Scientist: The target is an acyl carrier protein from Actinomycetes: MQDTDHPAAHIRSIVAGIVGLSPDEIDDDQDFIDFYRADSLNLIEIVAQLEKHYQVELPVAELQRARTVNALRDLLAQSLDTPLTPNPAG

The starting nanobody, numbered sequentially along its chain, is: EVQLVESGGGLVQPGGSLRLSCAASGGSSSSNAVGWFRQAPGKEREFVAAISWSVGRTAYADSVKGRFTISADNSKNTAYLQMNSLKPEDTAVYYCAKLRGIGLYDWGQGTLVTVSS

Colleague: Every structure and effect on binding here comes from computational prediction, and none is measured.

Scientist: What does S31R do in the binder's CDR1?

Colleague: Predicted binding is far weaker. Serine hydrogen-bonds to the target's E45, whereas the arginine variant has no reliable placement. Although its charge complements glutamate, arginine may be too long here.

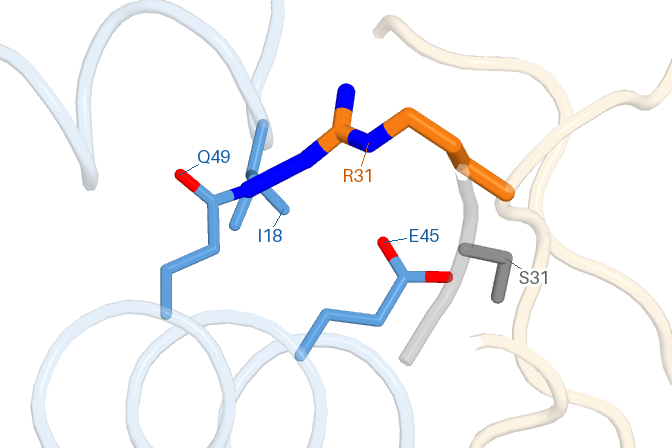
S31R is shown near the target's I18, E45 and Q49, with the old side chain gray, the new one orange and target residues blue. Each close-up shows one of several predicted models, with close polar atoms joined by dashes; a bond that most other predictions lack is treated as absent in the text.

Scientist: What about V34M in CDR1 with V55D in CDR2?

Colleague: Computed binding drops sharply, leaving no dependable pose. V34 only grazes the target's L41, while V55 rests against its E51 and E57. Those glutamates could repel aspartate, but either substitution might be responsible.

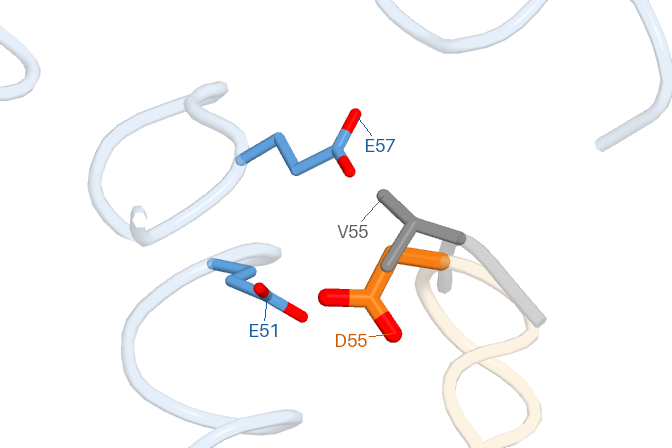
V55D is overlaid on the earlier pose beside the target's E51 and E57.

Scientist: And S54I with V55H, both in CDR2?

Colleague: Predicted affinity is higher, and this becomes the working design. Position 54 trades a hydrogen bond to the target's E51 for packing against A48, E51 and K52 along a helix. H55 keeps valine's contacts with E51 and E57. Broader packing may help, though the credit belongs to the pair.

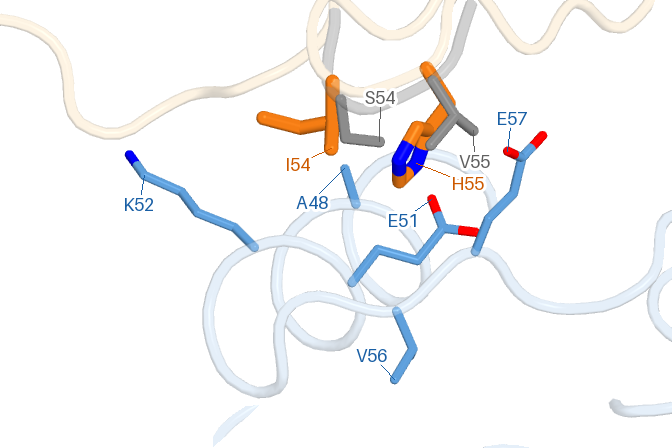
S54I and V55H appear with the target's A48, E51, K52, V56 and E57.

Scientist: What happens with I54V?

Colleague: Predicted binding is about the same, so I54 stays. Valine reaches the same target residues, A48, E51 and K52, suggesting that isoleucine's extra carbon is dispensable.

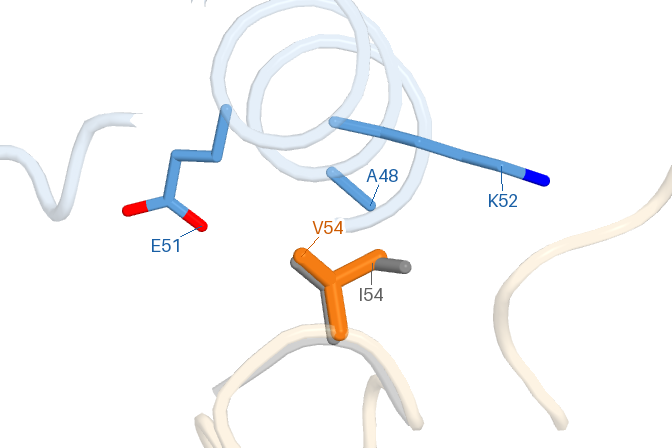
I54V is shown beside the target's A48, E51 and K52.

Scientist: How does A97L fare, at the base of CDR3?

Colleague: It is a much poorer predicted binder. Alanine just brushes the target's L41, and leucine yields no trustworthy complex. There may be room for only a small side chain.

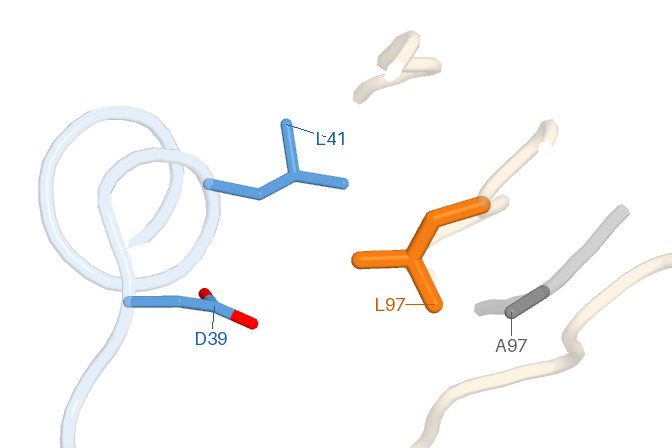
A97L is shown with the target's D39 and L41.

Scientist: What about G103S, further along CDR3?

Colleague: Computed binding goes down steeply. G103 makes a backbone hydrogen bond to the main chain of the target's I18, and with serine the docking becomes uncertain. That close approach may require glycine's small size or unusual backbone freedom.

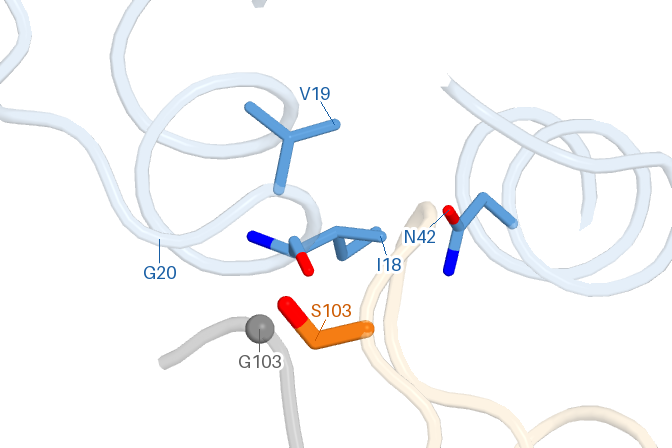
G103S is overlaid on the earlier pose near the target's I18, V19, G20 and N42.

Scientist: And L99M in the same loop?

Colleague: Predicted affinity hardly changes, so L99 remains. Flexible methionine keeps leucine's contacts with the target's I18 and E45 and adds L41, while the binder's S31 loses its hydrogen bond to E45. These changes may offset each other.

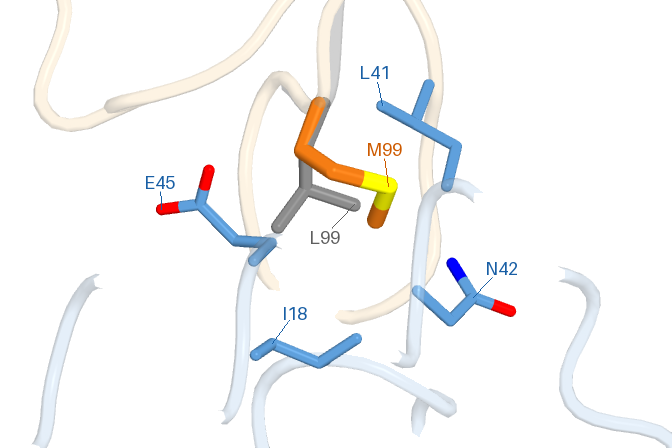
L99M appears among the target's I18, L41, N42 and E45.

Scientist: What does G103V do?

Colleague: Predicted binding is much weaker. Where glycine bonds to the backbone of the target's I18, valine leaves no convincing arrangement. Polar and nonpolar replacements both fare badly, which points toward geometry as the constraint.

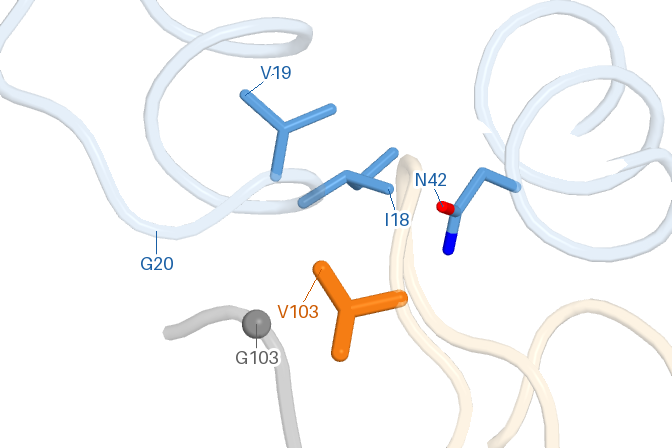
G103V is overlaid on the earlier pose near the target's I18, V19, G20 and N42.

Scientist: How about R57L in CDR2?

Colleague: Computed binding holds level, and R57 stays. Arginine forms a salt bridge with the target's E51 and a hydrogen bond to its L58 backbone. Leucine loses both, but keeps contact with I44 and V47 and adds V60 and L63. The binder's A50 also meets the target's L41. Hydrophobic packing seems to compensate for the polar bonds.

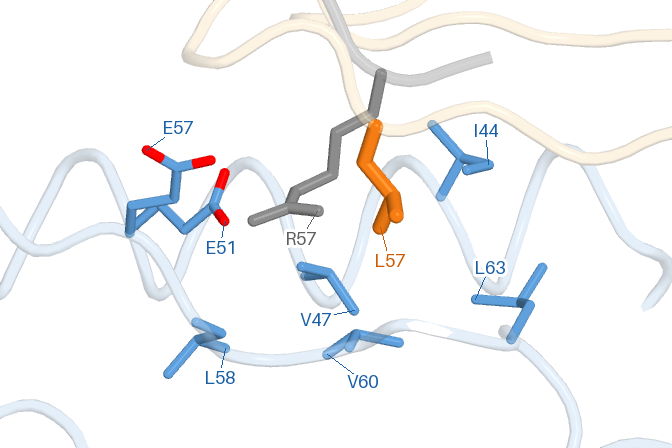
R57L is shown with the target's I44, V47, E51, L58, V60 and L63.

Scientist: What comes of G35V, at the end of CDR1?

Colleague: Predicted affinity is far lower. Glycine lies at the edge of contact with the target's L41, and the valine variant has no credible pose. A branched side chain could crowd L41 or disturb the nanobody's own packing.

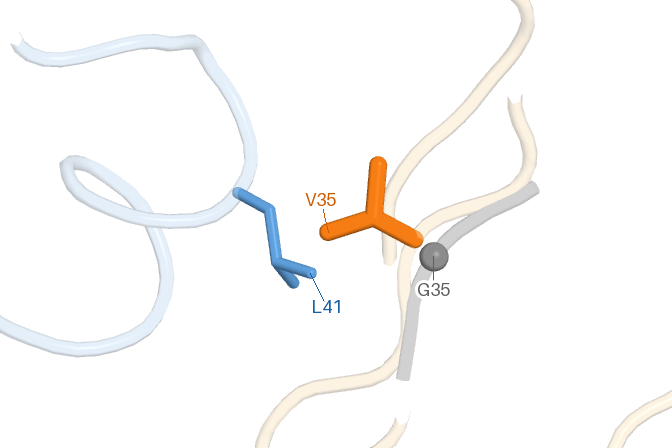
G35V is overlaid on the earlier pose beside the target's L41.

Scientist: And G103D together with Y105G in CDR3?

Colleague: That variant is a far poorer predicted binder, with no settled placement. It replaces the glycine bonded to the target's I18 and removes a tyrosine that hydrogen-bonds to D39 and N42 and lies against D39 and L41. Given the other results at 103, the cost of losing Y105 itself is unclear.

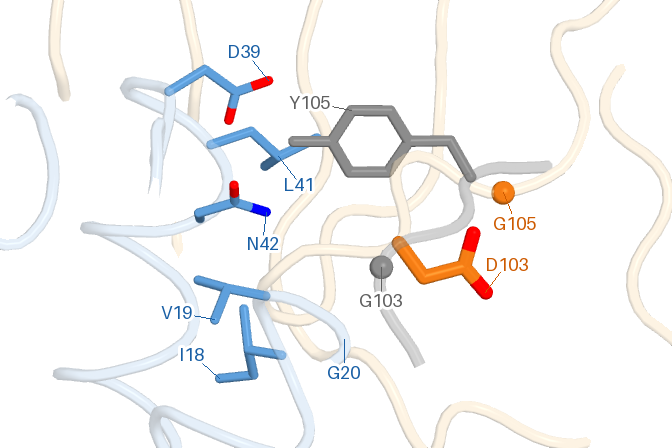
G103D and Y105G are overlaid on the earlier pose near the target's I18, D39, L41 and N42.

Scientist: What does R57K do?

Colleague: Predicted binding is stronger, and K57 joins the working design. Lysine gives up contact with the target's I44 but keeps V47, the E51 salt bridge and the L58 backbone bond. It also packs against E51 and forms a salt bridge with E57, so pairing with both glutamates plausibly helps. The binder's A50 gains contact with the target's L41, but that also happens with leucine, without a net benefit.

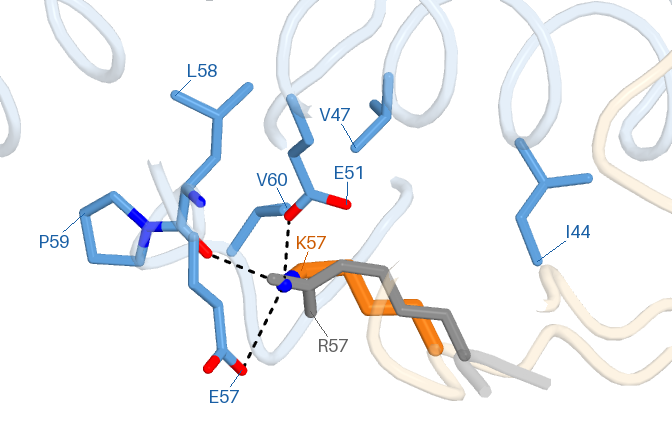
R57K is shown with the target's I44, V47, E51, E57 and L58.

Scientist: How does S52V fare in CDR2?

Colleague: Computed binding falls heavily. Serine sits against the target's I44, while the valine variant cannot be placed with confidence. Despite that hydrophobic neighbor, valine may be too bulky, or the loop may need serine's hydroxyl.

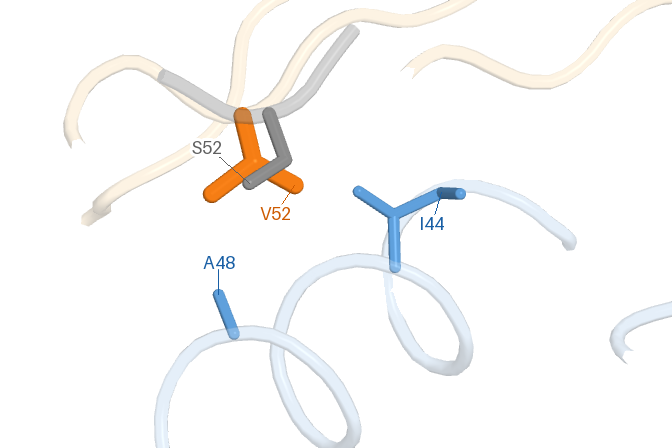
S52V appears beside the target's I44 and A48.

Scientist: What about I102S in CDR3?

Colleague: Predicted affinity is higher, so S102 is carried forward. Both residues make the same main-chain hydrogen bond to the backbone of the target's G17, and the contacts do not explain the gain.

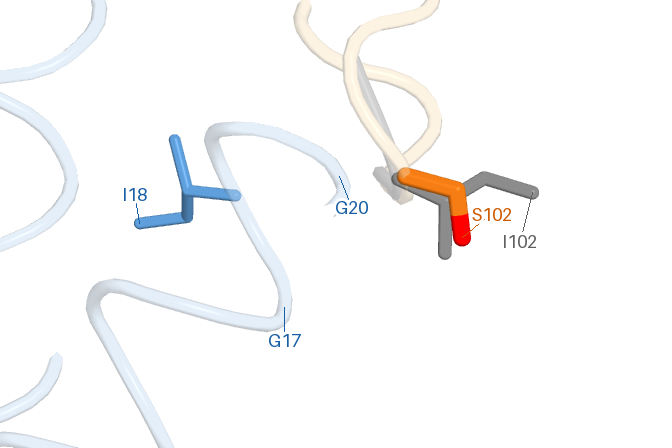
I102S is shown near the target's G17, I18 and G20.

Scientist: What does A97L do in this working design?

Colleague: Predicted binding is again far weaker. Alanine skims the target's L41, but leucine finds no stable partner and the binder shifts. The binder's F37 loses the target's D39, H55 loses a hydrogen bond to the V56 backbone, and K57 leaves V47. Extra bulk here appears to unsettle distant contacts.

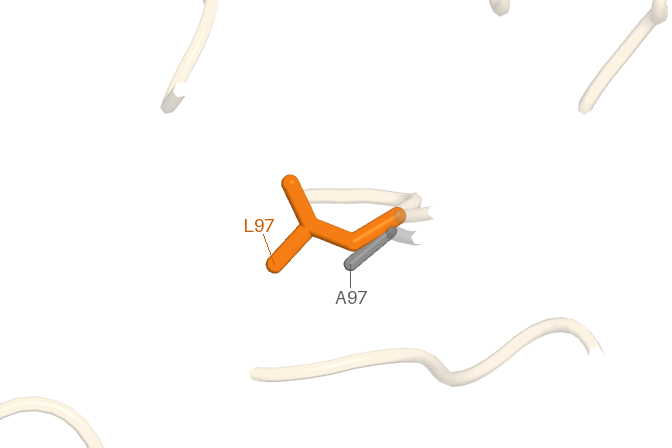
A97L is shown with the old binder laid onto the new pose, with no target residue close enough to draw.

Scientist: And S102L?

Colleague: Computed binding is essentially unchanged, so S102 stays. The backbone bond to the target's G17 persists, and the binder's N32 gains packing against E45. Since leucine matches serine, the earlier gain is unlikely to reflect a simple preference for small or polar residues.

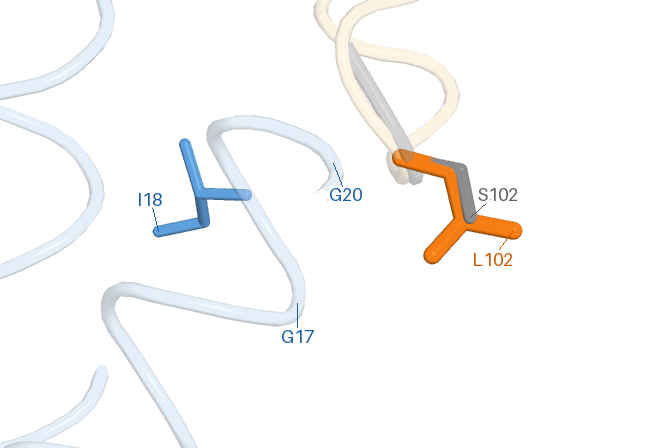
S102L is shown near the target's G17, I18 and G20.

Scientist: Which design is best overall?

Colleague: The one carrying S54I, V55H, R57K and I102S is a far better predicted binder than the start, with a confidently modelled interface: EVQLVESGGGLVQPGGSLRLSCAASGGSSSSNAVGWFRQAPGKEREFVAAISWIHGKTAYADSVKGRFTISADNSKNTAYLQMNSLKPEDTAVYYCAKLRGSGLYDWGQGTLVTVSS

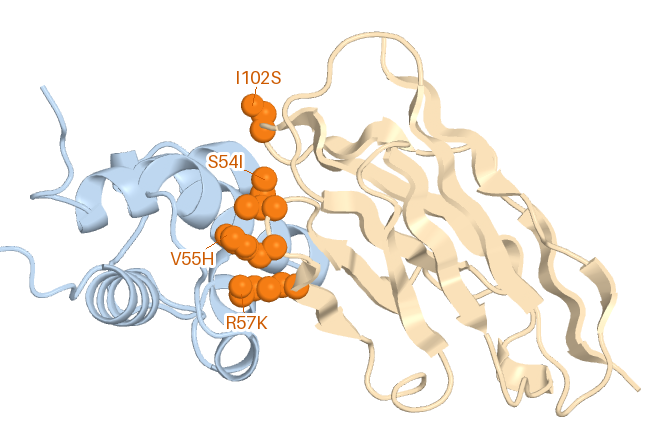
The final complex shows the target in pale blue and the binder in pale orange, with side chains that differ from the start as orange spheres.

Scientist: What does this target want from a binder?

Colleague: The predictions favor hydrophobic cover for the target's L41, supplied by the binder's F37, F47, A50, L99 and Y105, with methionine also tolerated at 99. Hydrogen bonds run from the binder's N32 and A33 to the target's E45, and from Y105 to D39.

Around the target's E51 and E57, they favor lysine at binder position 57, alongside histidine at 55 and isoleucine or valine at 54. In CDR3, positions 102 and 103 bond to the target's G17 and I18 through the backbone, with serine or leucine preferred at 102 and glycine at 103.

They argue against enlarging the binder's S31, G35, S52, A97 or G103 and, less certainly, against an acidic residue at 55. These small residues can look like opportunities for more contact, yet every larger replacement tried sharply weakens predicted binding.